Mutating a minibinder against a Micrococcus NTP pyrophosphohydrolase

The target is an NTP pyrophosphohydrolase from Micrococcus, or possibly one domain of it. The site is mostly helical, with exposed hydrophobic side chains among charged ones and a short stretch of loop.

Target sequence: MTATMHPHVEDSTDGLTTTSADRAEEVAARWAQEVWIARARRLAASAERAVLVFPEVASARFAIDGGPAAPTVDIDCTVLSGEDTEAVIETITCKVVADLEQLLDARFATRRINVQVAAEPVVPGIGVVELA

Starting binder, 67 residues: NSLKEKKKEIKSFLLYSAIETFYDQFEIPEKVLKESGLFNEKEIKEYKDKFFEKSKKAFRIIMSFLN

Modelled complex:
Amino acid sequence: MTATMHPHVEDSTDGLTTTSADRAEEVAARWAQEVWIARARRLAASAERAVLVFPEVASARFAIDGGPAAPTVDIDCTVLSGEDTEAVIETITCKVVADLEQLLDARFATRRINVQVAAEPVVPGIGVVELA
Amino acid sequence: NSLKEKKKEIKSFLLYSAIETFYDQFEIPEKVLKESGLFNEKEIKEYKDKFFEKSKKAFRIIMSFLN
């Protein structure tokens, strides 16, 4: 029954032979994903600092996650109420997001954008003065 | 001063960050591939060419961001 010993080799040779090639592709794919994630996180950190050029922006947090096939963005901002508030919000939620998509060469599959509008601080102690 | 100038400043921040990460991508992938011991010279060239083509696209996007 020596013929039986020979047929068993055929079914595993393709798997074993391609295992090194599969590992090489897996390493390269993991590296590409690591690079994308690092780049996305750096851009998100840059975006949250960049929007602070608006004095109306009291705080900003940007987080980008996922991967190049299905990236996600999470934005939490607090913007002070004022004359330019709506324009500032539009810039953050539309323009900056579009810039991030362009630089990442990907469309966000999921967007969670939360903007709170806060009143401007502080009325003088001796009376209310309209500051505007 | 103006909203237009602040928008330009934001765009400059993002572009600078994108340029920094772009150059890191080129040097790091080749080093990782060589040190893994899993890749022969032909495979390294193939993966390097794939990263290079992807990086050319990113570079074109970065350059279009300036204009």

One helical stretch of the site runs from Arg23 to Val53 and leads into the loop residues Phe54 and Pro55, while another runs from Ala87 to Leu103. The binder lays its long first helix across both, with further contacts from its second helix and loops. All structures and binding effects here are computed, and none is measured. Each round mutates the baseline, meaning the best binder so far.

Round 1. K6W and K11H put rings in place of two lysines on the binder's first helix. Lys6 rests on the target's Val53 and Phe54, while Lys11 only grazes the target's Asp99. The pair ranks worse and is dropped. The mutant has no reliable docked model, so its contacts cannot show which mutation is responsible.

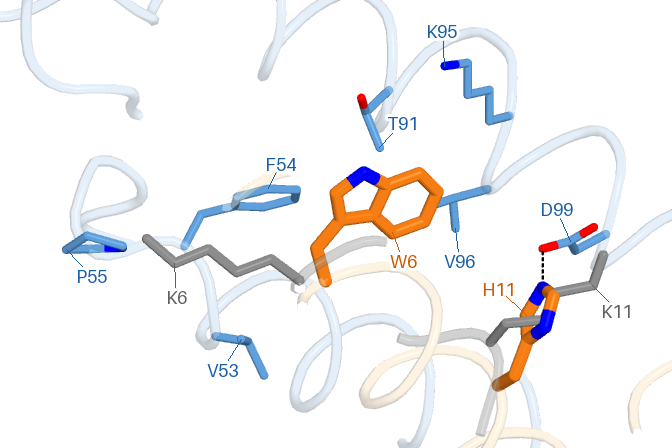
K6W and K11H near the target's Val53, Phe54 and Asp99, with old side chains in gray, new ones in orange and target residues in blue. These views use one predicted model apiece and draw its polar contacts as dashes; the text goes by what most predictions agree on, which may be fewer bonds.

Round 2. K7M replaces a lysine lying against the target's Thr91, and K11Y replaces the one at the edge of the target's Asp99. Predicted affinity falls, and the baseline stays. The binder cannot be placed with confidence. Removing two positive charges near an aspartate may be costly, but that is only an inference.

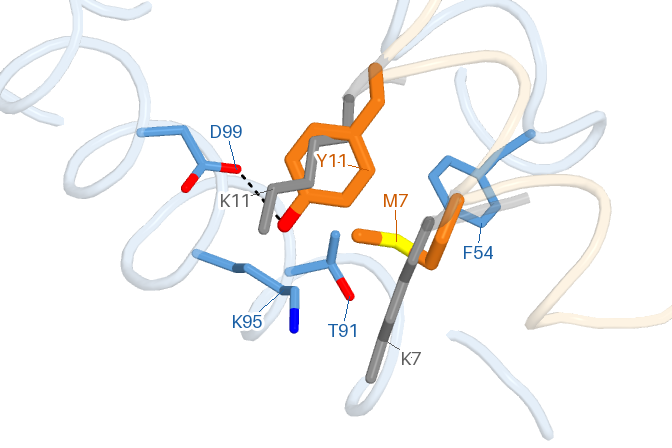
K11Y and K7M with the target's Thr91, Lys95 and Asp99.

Round 3. K6E reverses the charge beside the target's Val53 and Phe54, and L33K puts a charge where the binder's leucine has no steady target contact. The result is a poorer predicted binder and is set aside. Its position on the target is uncertain, leaving no contacts to explain the loss.

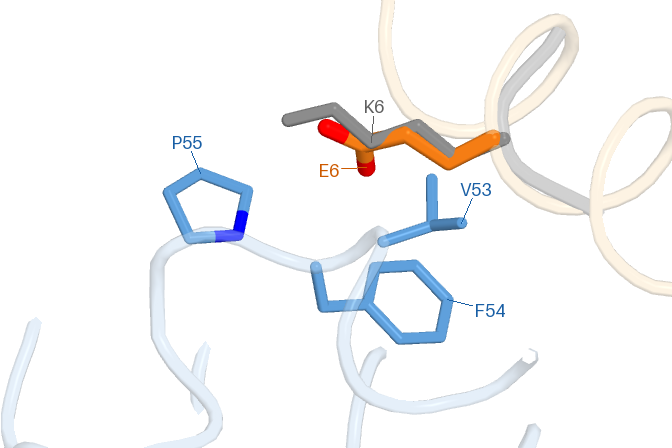
K6E beside the target's Val53, Phe54 and Pro55.

Round 4. F13I and Q25D come together. The binder's Phe13 packs against the target's Ala50 and has a backbone hydrogen bond with Ser46, while Gln25 leans on the target's Val35. The ranking is essentially unchanged, so neither is kept. Ile13 still meets Ala50 but lacks the hydrogen bond, Asp25 holds no steady contact, and the binder's Tyr47 leaves the target's Ala24. Either these contacts matter little here, or a gain offsets their loss.

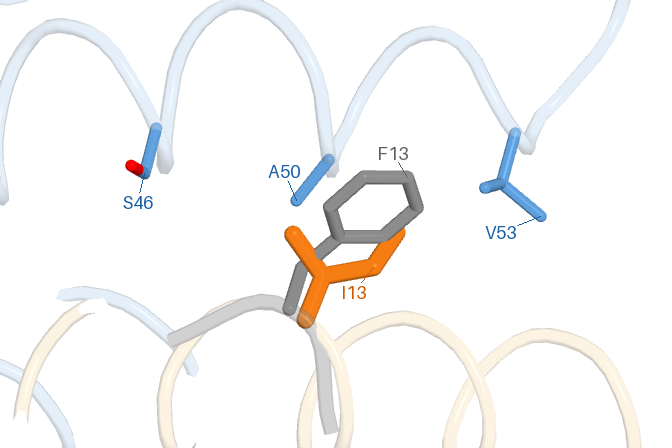
F13I with the target's Ser46, Ala50 and Val53.

Round 5. E20D shortens an acid that just reaches the target's Arg42, and L38M replaces a loop leucine that brushes the target's Arg23 and Val27. Predicted affinity holds about level, and the baseline remains. Met38 settles more fully against both residues, perhaps because its chain is longer and more flexible, while Asp20 stays marginal. The extra packing brings the pair no evident benefit.

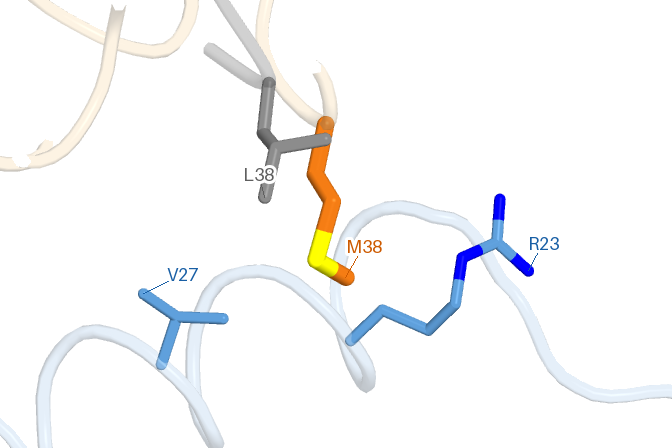
L38M with the target's Arg23 and Val27.

Round 6. E20D, at the fringe of the target's Arg42, is now paired with L33W, at a position without a steady partner. The pair is computed to be roughly neutral and is not adopted. Trp33 reaches the target's Trp31, and Asp20 again only skims Arg42. A new aromatic contact does not automatically improve a design.

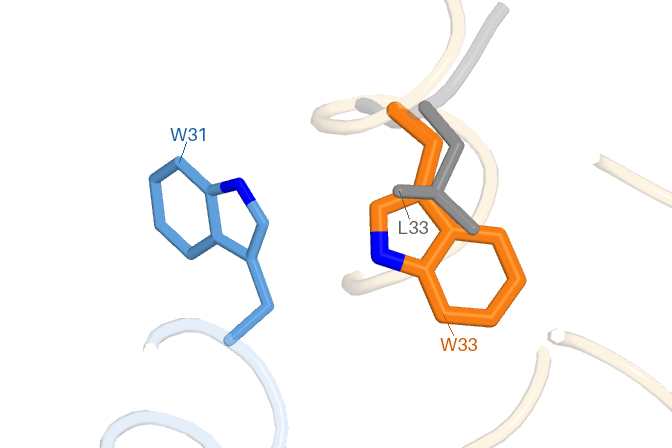
L33W beside the target's Trp31, with the old binder laid onto the new pose.

Round 7. L3P and K6R alter the start of the binder's first helix, where Leu3 touches the target's Phe54 and Lys6 touches both Val53 and Phe54. This combination is predicted to destabilize the complex and is discarded. No trustworthy binding arrangement emerges. Proline could disturb the local backbone, but its effect cannot be separated from the arginine's.

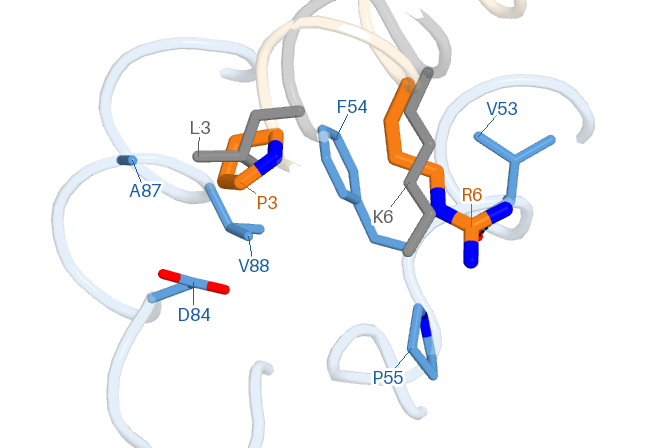
K6R and L3P near the target's Val53, Phe54, Pro55 and Asp84.

Round 8. K6R, again beside the target's Val53 and Phe54, is combined with F65Y. The binder's Phe65 sits in the terminal loop against the target's Asp99, Gln102 and Leu103. Although both swaps are conservative, the mutant ranks worse and is dropped, with no dependable model of the complex. Every variant that replaces Lys6 has lost ground, so its slender chain may suit this spot, though it has never been changed alone.

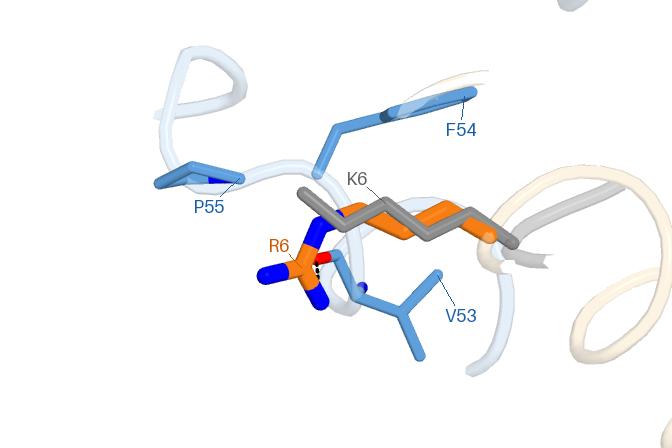
K6R with the target's Val53, Phe54 and Pro55.

Round 9. L14I changes only the branching of a first-helix side chain that packs against the target's Ser46 and Ala47. It is computed to be unfavorable, and leucine stays. The docking is too uncertain to give contacts. Isoleucine branches closer to the backbone and favors helices less, so it may fit poorly against these small target residues.

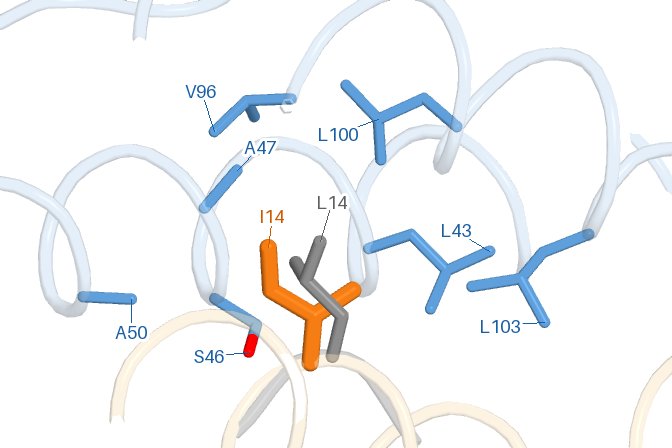
L14I among the target's Leu43, Ser46, Ala47 and Leu100.

Round 10. T21A trims a threonine in the binder's first helix that hydrogen bonds to the target's Arg39 and packs against Arg39 and Arg42. Predicted affinity rises, and this becomes the baseline. Ala21 keeps the packing on Arg39 without the hydrogen bond. Alanine's strong helix preference and small size plausibly outweigh a polar contact that has to compete with water.

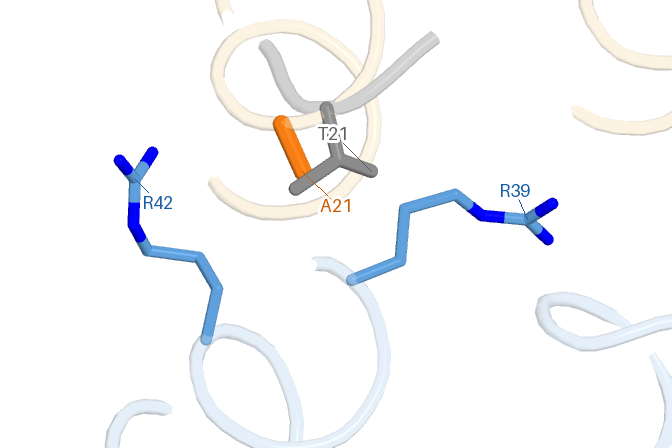
T21A with the target's Arg39 and Arg42.

Round 11. F13I is tried with K31R. The binder's Phe13 has its packing on the target's Ala50 and its backbone hydrogen bond with Ser46, and the binder's Lys31 has no steady partner. The pair ranks better, and both are carried forward. Ile13 preserves both interactions, while Arg31 makes no steady contact in this model. The contacts do not explain the gain, and since F13I was part of a neutral pair earlier, it cannot simply take the credit.

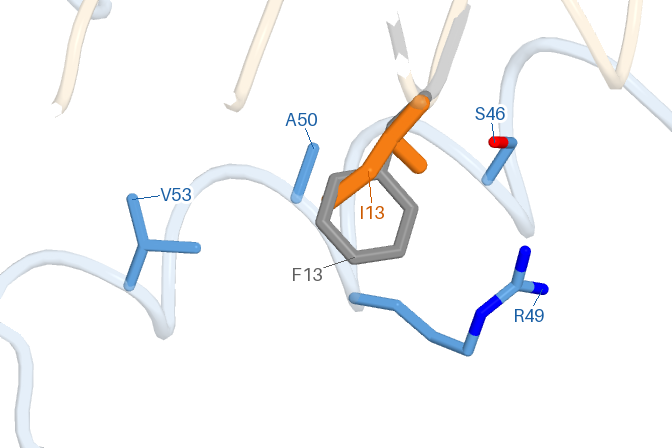
F13I with the target's Ser46, Arg49, Ala50 and Val53.

Round 12. K11A cuts back a lysine that, in the current baseline, packs against the target's Asp99. Predicted affinity falls sharply, so Lys11 is retained. Ala11 hardly reaches the target's Lys95 and Asp99. The binder's Leu14 picks up the target's Leu100, but Ala18 loses Leu103. A long, positive side chain beside Asp99 probably helps seat the helix, which also fits the poorer pairs containing histidine or tyrosine here.

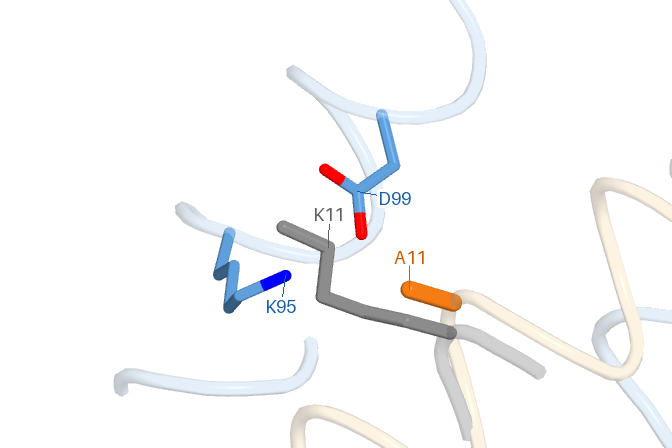
K11A with the target's Lys95 and Asp99.

Round 13. K7Y replaces the lysine on the target's Thr91, and P29I replaces a first-helix proline resting on the target's Trp31. Together they are predicted to stabilize the complex greatly, and both enter the baseline. Tyr7 packs against Thr91 and Lys95 and hydrogen bonds to Asp99, while Ile29 stays on Trp31. The binder's Lys6 gains the target's Pro55, and its Tyr47 gains a hydrogen bond to Trp31, although some packing on the target's Val27, Arg42 and Gln102 is lost. Tyrosine offers both a flat surface and a hydroxyl, and removing proline restores a backbone hydrogen bond donor to the helix. Either or both could drive the gain.

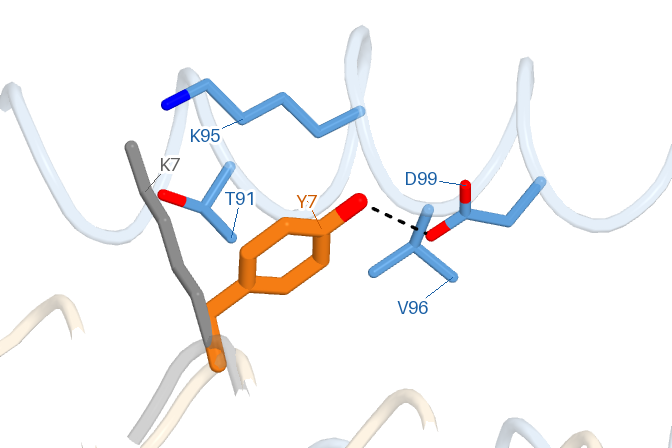
K7Y with the target's Thr91, Lys95, Val96 and Asp99.

Round 14. A58Q lengthens a residue on the binder's second helix that has no steady target contact. The mutant ranks about the same, and alanine stays. Gln58 only brushes the target's Arg39, probably too lightly to matter.

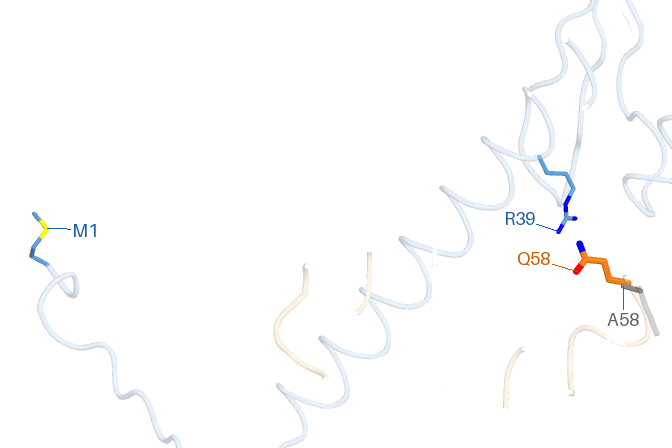
A58Q with the target's Met1 and Arg39.

Round 15. L14I is combined with V32H. The binder's Leu14 lies on the target's Ser46 and Ala47, and Val32 on the target's Arg30 and Trp31. This is a much poorer predicted binder and is rejected. Ile14 keeps only Ala47, and His32 only Trp31. The binder's Phe39 gains the target's Ala24, but its Glu20, Ile28 and Ile29 lose their packing on Arg42, Glu34 and Trp31, respectively. L14I was already unfavorable alone, and a polar histidine may also unsettle the hydrophobic cluster around Trp31.

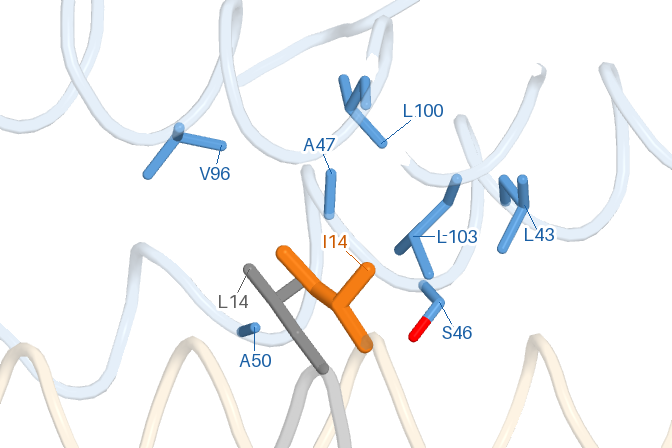
L14I with the target's Ser46, Ala47, Ala50 and Leu103.

Round 16. L3K and Y7R add two positive charges. The binder's Leu3 touches the target's Phe54, while Tyr7 covers the target's Thr91 and Lys95 and hydrogen bonds to Asp99. The pair is computed to be unfavorable and is not kept. Lys3 retains Phe54 and forms salt bridges with the target's Glu56 and Asp84. Arg7 pairs with Asp99 and keeps Lys95 but leaves Thr91. Among other shifts, the binder's Tyr47 loses its hydrogen bond to the target's Trp31. Exposed salt bridges carry a desolvation cost and may not repay what is lost.

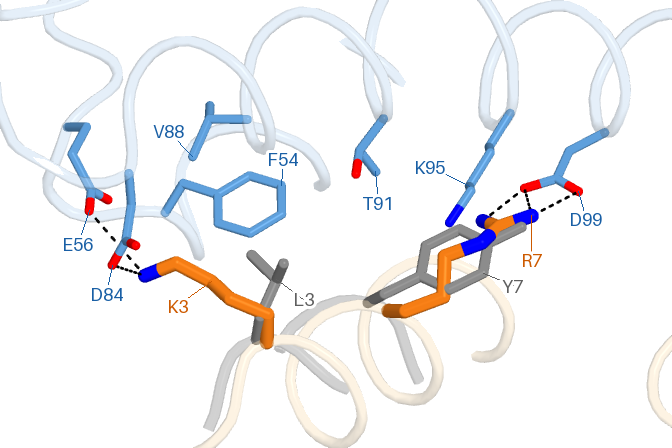
L3K and Y7R with the target's Phe54, Glu56, Asp84, Thr91, Lys95 and Asp99.

Round 17. Q25S shortens the glutamine lying against the target's Val35. It ranks worse, so Gln25 stays. Ser25 still touches Val35 and the binder's Phe39 regains the target's Val27, but the hydrogen bond from the binder's Tyr47 to Trp31 disappears. That loss may matter more than length alone, since the short Asp25 was tolerated in a pair before this bond existed.

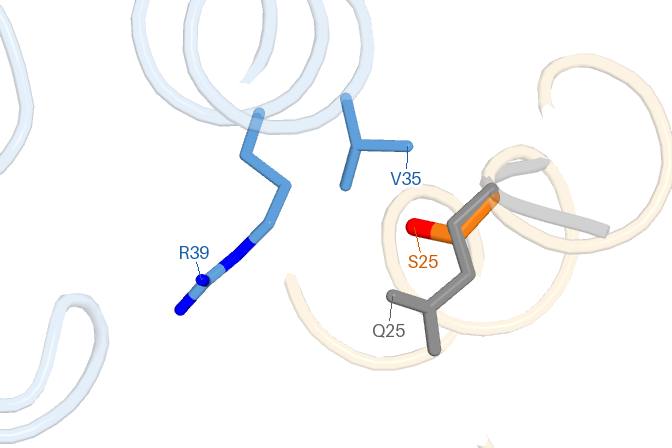
Q25S with the target's Val35 and Arg39.

Round 18. Y47K replaces the second-helix tyrosine that packs against and hydrogen bonds to the target's Trp31. The mutation is predicted to destabilize the complex and is dropped. Lys47 keeps the packing but not the hydrogen bond, and a flexible, charged chain is probably a poorer partner for an indole than a tyrosine ring.

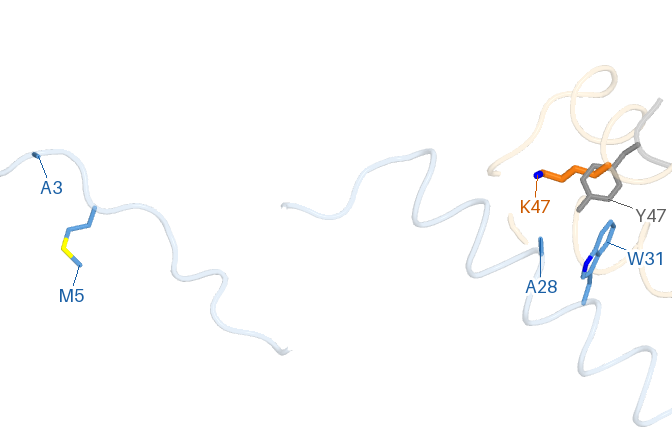
Y47K with the target's Ala28 and Trp31.

The best design overall comes from round 13 and carries K7Y, F13I, T21A, P29I and K31R. It ranks far better than the start, and its predicted interface is confident.

Final sequence: NSLKEKYKEIKSILLYSAIEAFYDQFEIIERVLKESGLFNEKEIKEYKDKFFEKSKKAFRIIMSFLN

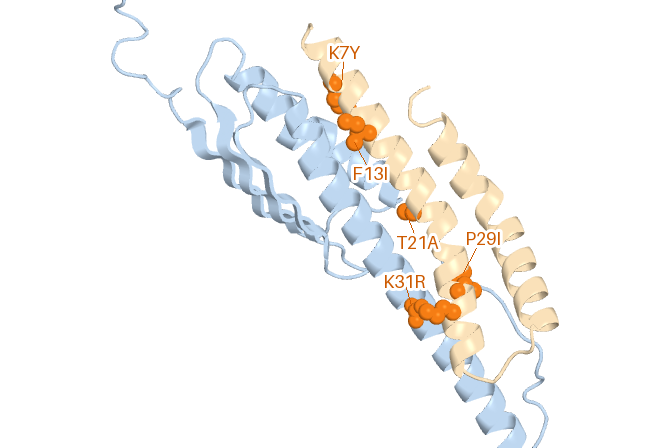
The final complex, with the target in pale blue, the binder in pale orange and side chains that differ from the start as orange spheres.

Against this target, the predictions favor a long helix anchored at several patches. At the target's Thr91, Lys95 and Asp99, they favor tyrosine at binder position 7 and lysine at 11, with Phe65 nearby on Asp99, Gln102 and Leu103. The target surface from Ser46 to Phe54 takes aliphatic packing from the binder's Leu3, Ile10, Ile13 and especially Leu14, along with the chain of Lys6. Alanine at position 21 suits the target's Arg39, while the binder's Glu20 and Asp24 form salt bridges with Arg42 and its Arg31 with Glu34. The target's Trp31 gathers hydrophobic and aromatic partners in the binder's Ile29, Val32, Phe51 and hydrogen-bonding Tyr47, with Gln25 close by on the target's Val35.

The clearest changes to avoid, on these predictions, are alanine at position 11, isoleucine at 14, serine at 25 and lysine at 47. Replacing Lys6, putting histidine at 32 and adding charge at 3 and 7 also look unfavorable, though that evidence comes only from paired mutations. Extra contacts at the rim, from positions 33, 38 and 58, bring no clear predicted gain.